# Nanobody mutations against an ArnR1-like winged helix-turn-helix protein

An asparagine on one of the target's helices sat at the center of this site, hydrogen-bonding to the backbone of the starting nanobody. The target was an ArnR1-like winged helix-turn-helix domain-containing protein from the TACK group of archaea. All structures and outcomes here come from computed predictions, not from measurements of binding.

Target sequence: MKKYRSKLKIMSDMLSIIASEGRAGPTKIMYGANLSHERLVRYLNELEERGLIKEVKVEERSFYELTDKGSSFLTELRKLEAFAKAFGVEL

Starting nanobody: QVQLVESGGGLVQAGGSLRLSCAASERLSSLYALGWFRQAPGKEREFVAAIKVGGGRTDYADSVKGRFTISRDNNKNTISLQMNSLKPEDTAVYYCAAWDLFRRRYSAEGADHWGQGTQVTVSS

Here is the predicted structure of the unmutated complex.
């Protein structure tokens, strides 16, 4: 049973949703990453502060897109997850 | 419970400048946005400016654009409002406000936390 996710796994889930959609609204990210509204705000703030995502306004609605840095981060994170899993370690 | 404390109000002549500060009792990273409202005697509280914590996007009331600048200060857990080219109509009590949750727009009824206010008086 997997009830806990590391901070890194949560960030990976959020970035993956944004990547798969090209851009994603807060509600899609919240449900797709299984986050409370409060946790959504905190993680979005951190991802933006680190330059991994950016907000884009379309007709007064907010969406999030990966930055180039965010895309690179997700790629390397997926490599790390795959590497760890090959040794029986789940991040 | 987030507590907000304003400072920097006072009396200034028209054309002058003031800088307001608002200190939060908790990390700004747990908030969606912070901002400023003002209320002149006999008028409703009106939006002045806000800054989104993530990414730093700013929004301004039309009446203050080009004259006021909101920023996150070098002090942790603070925001500031630089007010230049002040006019008598800028006279008001200025309130710091914060929103815990995502907002499409910054309304007073949507704000989750308020400061006590600081008086700004602009004389002719």
């Amino acid at each position: 049973m997997k009830k806990y996710r590391s901070k890194l796994k949560i960030m990976s889930d959020m970035l993956s949703i944004i990547a798969s959609e090209g851009r994603a609204g807060p509600t899609k990210i919240m449900y797709g990453a299984n986050l409370s509204h409060e946790r959504l705000v905190r993680y979005l703030n951190e991802l933006e502060e680190r330059g991994l995502i950016k907000e884009v306004k379309v007709e007064e609605r907010s969406f999030y897109e990966l930055t180039d840095k965010g895309s690179s981060f997700l790629t390397e994170l997926r490599k790390l997850e795959a590497f760890a899993k090959a040794f029986g370690v789940e991040l | 419970q987030v507590q907000l404390v304003e400072s920097g109000g006072g009396l200034v002549q028209a054309g002058g400048s003031l800088r307001l500060s608002c200190a939060a009792s908790e990390r700004l990273s747990s908030l969606y946005a912070l901002g400023w409202f003002r209320q002149a005697p006999g008028k409703e509280r009106e939006f002045v400016a806000a800054i989104k914590v993530g990414g730093g996007r700013t929004d301004y009331a039309d009446s203050v654009k080009g004259r006021f600048t909101i920023s996150r200060d070098n002090n942790k857990n603070t925001i500031s409002l630089q007010m230049n080219s002040l006019k008598p109509e800028d006279t008001a009590v200025y309130y710091c406000a914060a929103w815990d949750l995502f907002r499409r727009r910054y309304s007073a009824e949507g704000a989750d936390h308020w400061g006590q206010g600081t008086q700004v008086t602009v004389s002719s």

Numbering runs sequentially along each chain and follows no antibody scheme. The asparagine, target N45, met the binder's CDR1 and CDR2 loops. The target's acidic E48, E49 and E55 paired with basic residues from CDR2 and the framework, while CDR3 rested against target P26, H37 and R61. Each trial was built on the best design so far, called the current lead, and compared with it.

## Trial 1: L31→I, G55→H and R104→K

Binder L31 had a backbone hydrogen bond to target N45, G55 grazed target E48, and R104 lay against the similarly charged target R61. With all three mutated, the design ranked lower and was dropped. Its pose could not be modelled reliably, leaving the cause open.

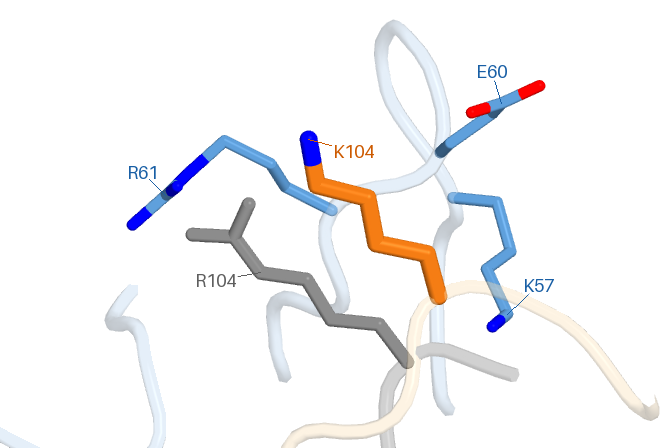
R104→K near target K57, E60 and R61, with the old side chain gray, the new one orange and target residues blue. The close-ups each come from a single predicted structure, whose polar contacts are dashed; the text counts only contacts that most of the models share.

## Trial 2: S30→Q, Y32→R and G55→H

These mutations replaced lightly engaged binder residues: S30 by target R42, Y32 by target V41 and E55, and G55 by target E48. The variant ranked far worse, and no dependable pose emerged. G55→H had now appeared in both losses, so the turn may need glycine, though that mutation was never tested alone.

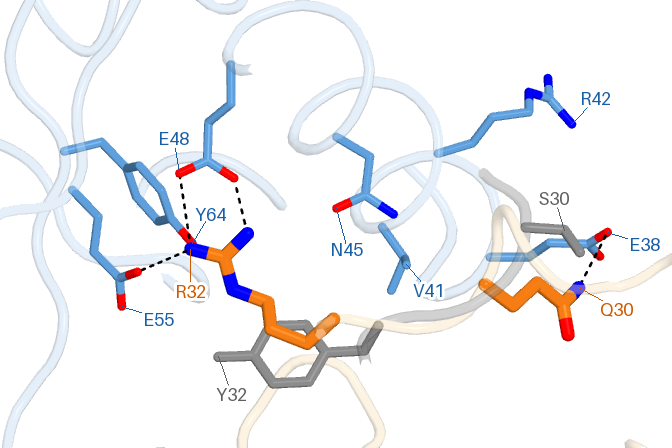
Y32→R and S30→Q among target E38, V41, R42, N45 and E55.

## Trial 3: K52→N

Binder K52 formed salt bridges with target E48 and E55. Exchanging it for asparagine was expected to reduce affinity sharply. The variant could not be placed with confidence, but a short, neutral amide probably lacked the reach and charge to engage those glutamates.

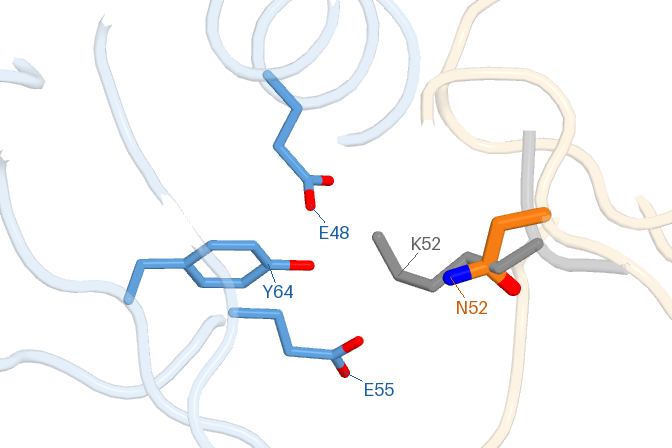
K52→N laid onto the earlier design's pose, with target E48, E55 and Y64.

## Trial 4: S107→T

Binder S107, in CDR3, had no stable contact with the target. Threonine left the ranking essentially unchanged and was not kept. It made no lasting contact either, so its extra methyl group presumably mattered little.

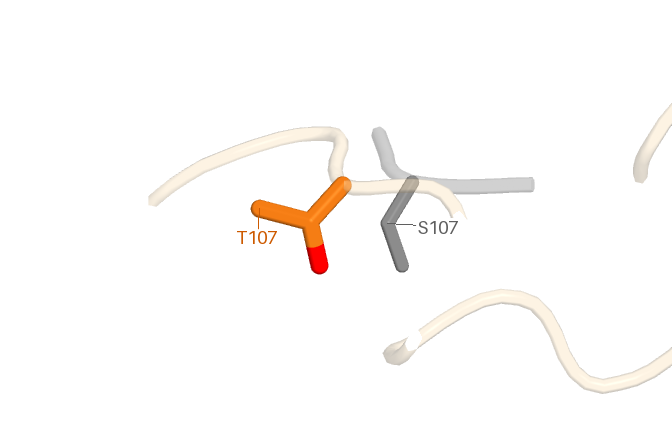
S107→T, with no target residue near enough to draw.

## Trial 5: V53→T, G54→Q and R57→Q

In CDR2, V53 packed against target N45, and the G54 backbone hydrogen-bonded to it. Binder R57 formed a salt bridge with target E55, close to target K57. The triple mutant ranked far below the current lead and had no reliable pose. Replacing glycine may have strained the loop, but the mutations' effects could not be separated.

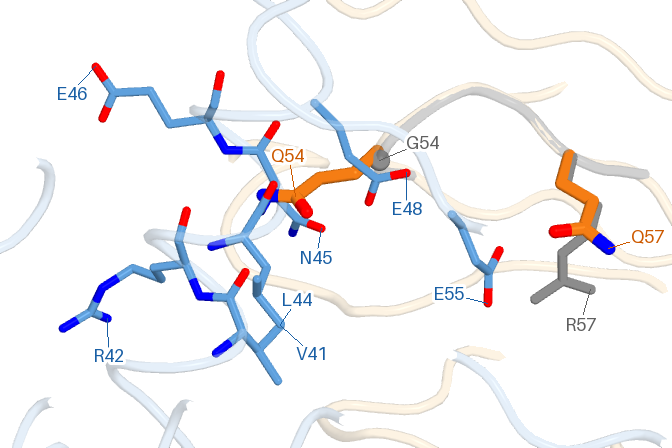
G54→Q and R57→Q overlaid on the earlier pose, near target N45, E48 and E55.

## Trial 6: S30→Y, K52→D and D100→N

Binder S30 and D100 only brushed target R42 and V41, respectively, whereas K52 paired with target E48 and E55. The modelled interface deteriorated greatly, leaving no trustworthy pose. Aspartate at 52 would plausibly repel the glutamates, in keeping with trial 3, although the other mutations may have contributed.

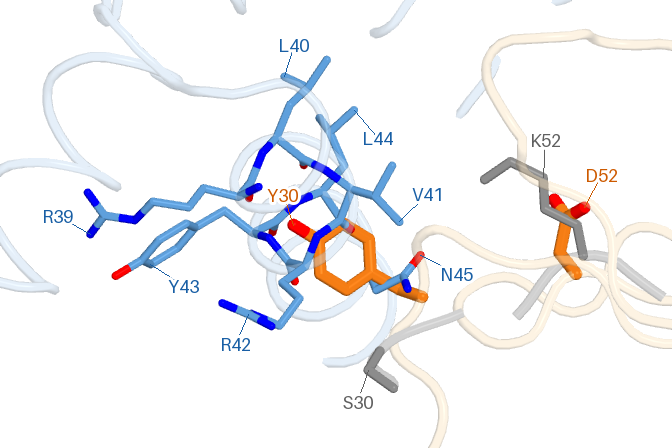
S30→Y and K52→D on the earlier pose, with target residues R39 through N45.

## Trial 7: L28→K, Y32→F and R57→K

Binder L28 skimmed target N45, Y32 lightly met target V41 and E55, and R57 was salt-bridged to that same glutamate. This combination ranked worse, so the starting design remained the current lead. The pose was too uncertain for contacts to explain why.

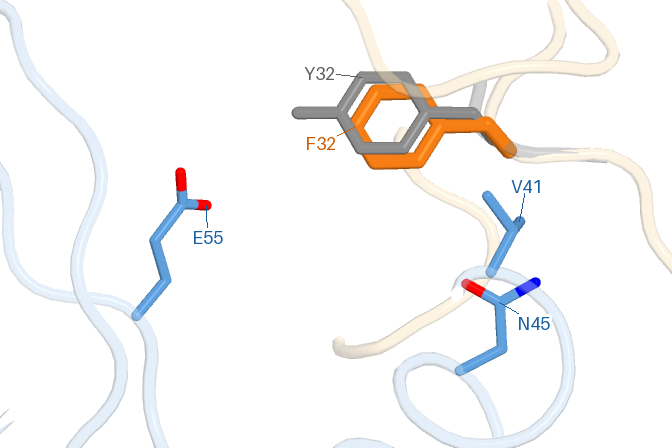
Y32→F beside target V41, N45 and E55.

## Trial 8: R105→G

Binder R105, in CDR3, made no persistent contact with the target. With glycine there, the design ranked higher and became the current lead.

G105 made no steady contact either, but other residues shifted. Binder Y32 settled against target E55, F102 moved from target P26 to K57, and R104 no longer held its charge near target R61. Glycine may have let the loop relax and eased that repulsion.

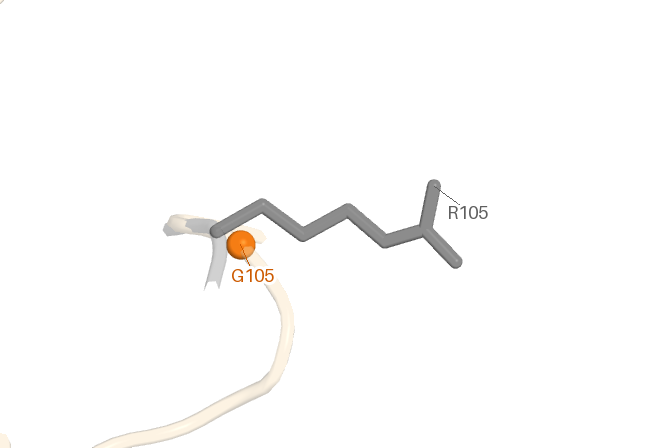
R105→G, with the old binder laid onto the new pose and no target residue close enough to draw.

## Trial 9: D100→G

Binder D100 had only glancing contact with target H37 and V41. The modelled interface improved on mutation to glycine, which was carried forward.

G100 had no stable partner, but neighboring L101 left target H37 to pack against P26, L40 and V41, while binder F102 lost target K57. Removing a charged side chain probably helped the leucine settle into this hydrophobic patch.

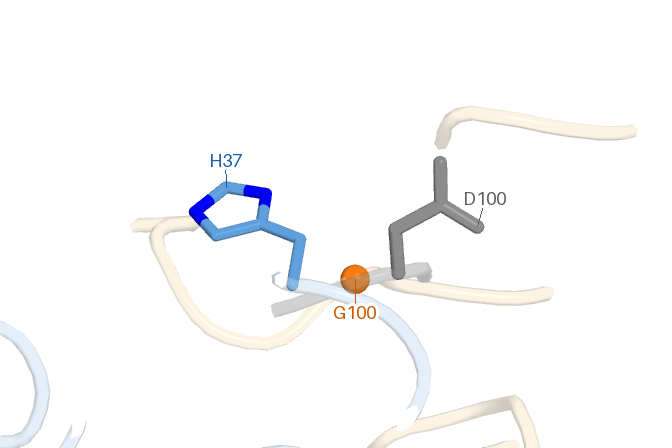
D100→G next to target H37.

## Trial 10: K52→L, R57→T and F102→I

In the current lead, K52 still bridged target E48 and E55, R57 just reached target E55, and F102 lay on target P26 and H37. Mutating them together ranked far worse and gave no credible pose. Losing the lysine's charge was a likely contributor, as with the other replacements at 52.

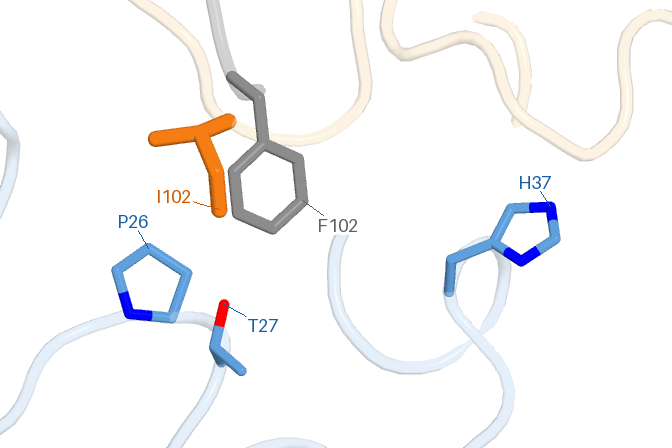
F102→I with target P26, T27 and H37.

## Trial 11: R57→Y

Binder R57, in marginal contact with target E55, was now mutated alone. Tyrosine was expected to reduce affinity greatly and was discarded.

Y57 found no steady partner. Binder S30 gained a hydrogen bond to target E38, but the G55 backbone lost one to target E49. A bulky, uncharged ring may have unsettled CDR2 beside this acidic surface.

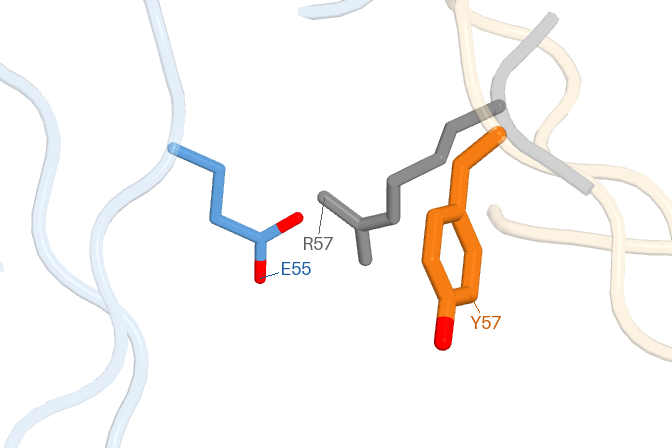
R57→Y near target E55.

## Trial 12: S29→Y, L31→I and R104→S

Binder S29 and L31 held target N45 through backbone hydrogen bonds, and R104 grazed target E60. The variant ranked much lower, leaving the current lead in place.

Both backbone bonds survived, Y29 packed against target R42, and S104 brushed target K57 and E60. Binder S30 and K52 added packing on target E38 and E55, respectively. However, L101 retreated from target P26, L40 and V41 to H37. Leaving the hydrophobic patch may have outweighed the gains, though no single mutation could be blamed.

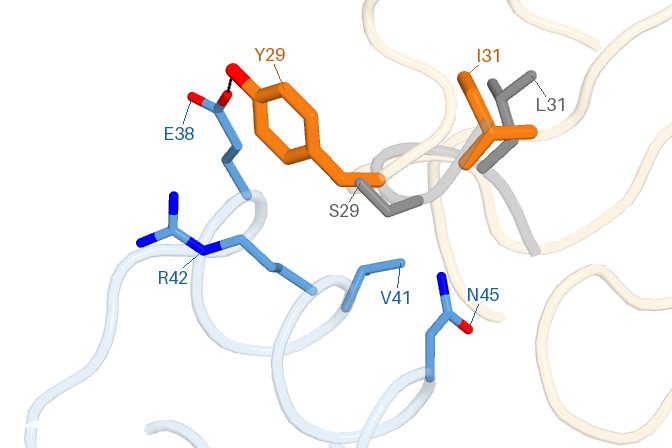
S29→Y and L31→I along target E38, V41, R42 and N45.

## Trial 13: Y32→S

Binder Y32 packed against target E55 and hydrogen-bonded to it. Shrinking it to serine ranked about level, so tyrosine stayed. S32 only skimmed target N45, but binder R103 gained a salt bridge with target E55, which perhaps compensated.

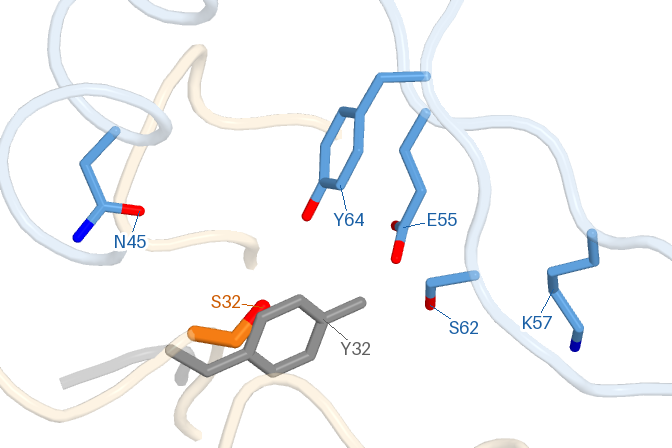
Y32→S with target N45, E55, K57, S62 and Y64.

## Trial 14: L101→P, F102→W and S107→T

Binder L101 covered target P26, L40, V41 and L44, F102 rested on target P26 and H37, and S107 had no regular partner. The new design ranked better, and all three mutations entered the current lead.

P101 retained target P26, V41 and L44. W102 spread over target P26, M30, H37 and L40 and hydrogen-bonded to T27. Binder Y32 traded its packing on target E55 for L44 and gained a hydrogen bond to target Y64, while R103 paired with target E55.

Tryptophan's larger ring and hydrogen-bond donor plausibly suited the patch, and proline may have stiffened the loop. T107, still out of contact and neutral in trial 4, probably added little, but the other two mutations were not tested separately.

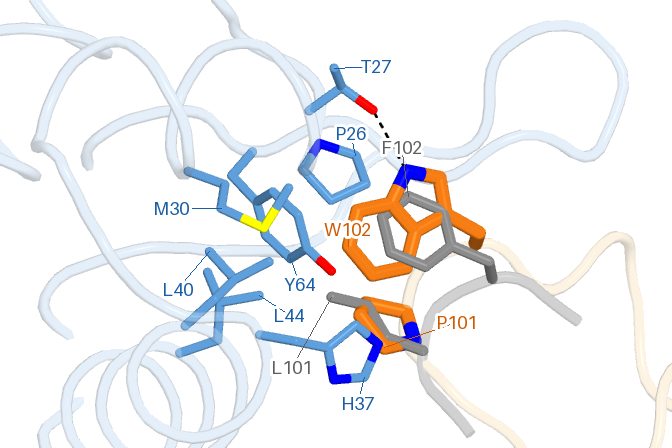
L101→P and F102→W among target P26, T27, M30, H37, L40 and L44.

## Trial 15: S30→V

Binder S30 sat at the fringe of target E38, V41 and R42. Valine made no appreciable difference to the ranking and was not adopted. It packed against target E38 and R42, and binder R57 no longer placed its charge near target K57. Nonpolar contact with charged side chains may simply have been worth little.

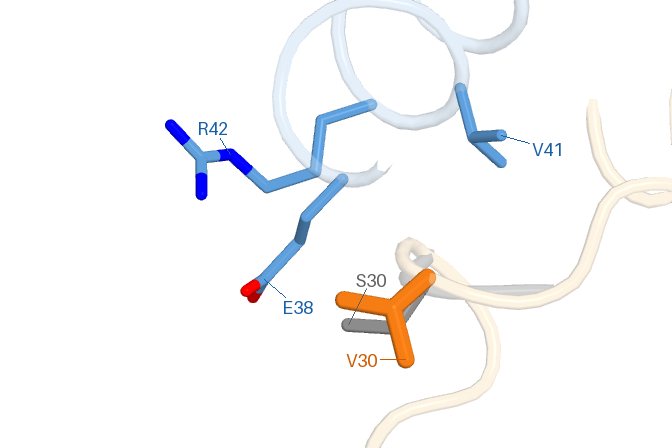
S30→V facing target E38, V41 and R42.

## Trial 16: S29→Q, L31→I and R57→K

The backbones of binder S29 and L31 bonded to target N45, while R57 again paired with target E55 near the positive target K57. Together, the mutations were expected to enhance affinity, and they were kept.

Q29 and I31 preserved the backbone bonds, the binder's new K57 had no stable contact, and R104 gained packing on target E60. These contacts did not clearly explain the gain. L31→I and R57→K had both appeared in lower-ranked combinations, a reminder that a group's outcome says little about each member.

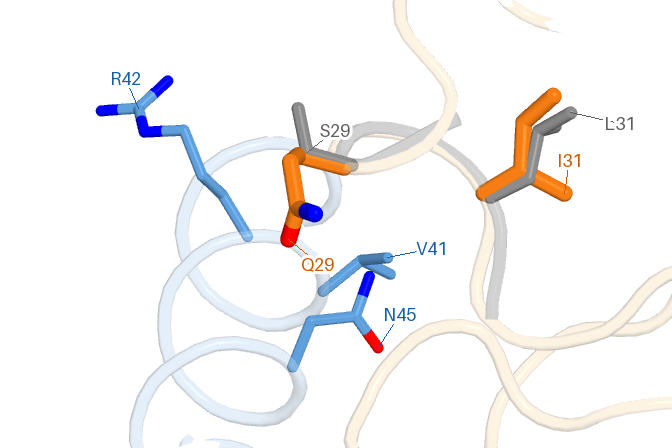
S29→Q and L31→I beside target V41, R42 and N45.

## The resulting design

The trial 16 design was the best overall, ranking far above the start with a confidently predicted interface. It carried S29→Q, L31→I, R57→K, D100→G, L101→P, F102→W, R105→G and S107→T.

Final nanobody: QVQLVESGGGLVQAGGSLRLSCAASERLQSIYALGWFRQAPGKEREFVAAIKVGGGKTDYADSVKGRFTISRDNNKNTISLQMNSLKPEDTAVYYCAAWGPWRRGYTAEGADHWGQGTQVTVSS

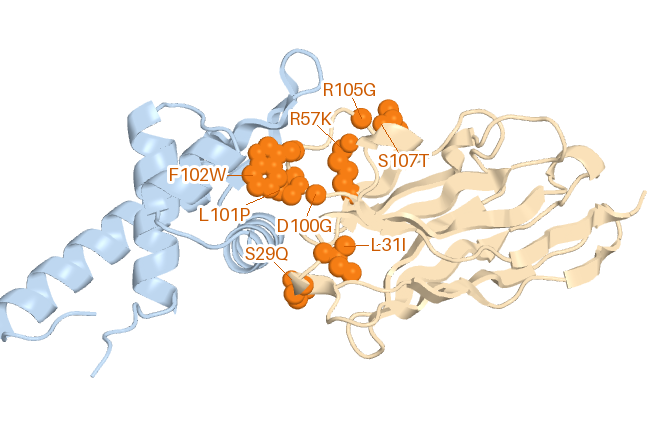
The whole final complex, with the target pale blue, the binder pale orange and side chains that differ from the start as orange spheres.

## What this target wants from a binder

The predictions favored positive side chains facing the target's glutamates: binder K52 against E48 and E55, R72 against E49, and R103 against E55. The evidence was strongest for K52, since every variant lacking it ranked far worse.

On the patch around target P26, M30, L40, V41 and L44, they favored hydrophobic cover from binder P101 and W102. Glycines at binder 100 and 105 each helped, apparently by letting CDR3 reposition. Target N45 was held by the backbone of binder residues 29 and 31, which kept those bonds with different side chains, and by packing from V53. Binder position 30 tolerated valine, and 32 tolerated serine.

The predictions argued against neutral or acidic residues at binder 52 and against tyrosine at 57, where every lead had arginine or lysine. More tentatively, because the evidence came from combined mutations, they disfavored replacing binder G54 or G55 and drawing residue 101 off the hydrophobic patch.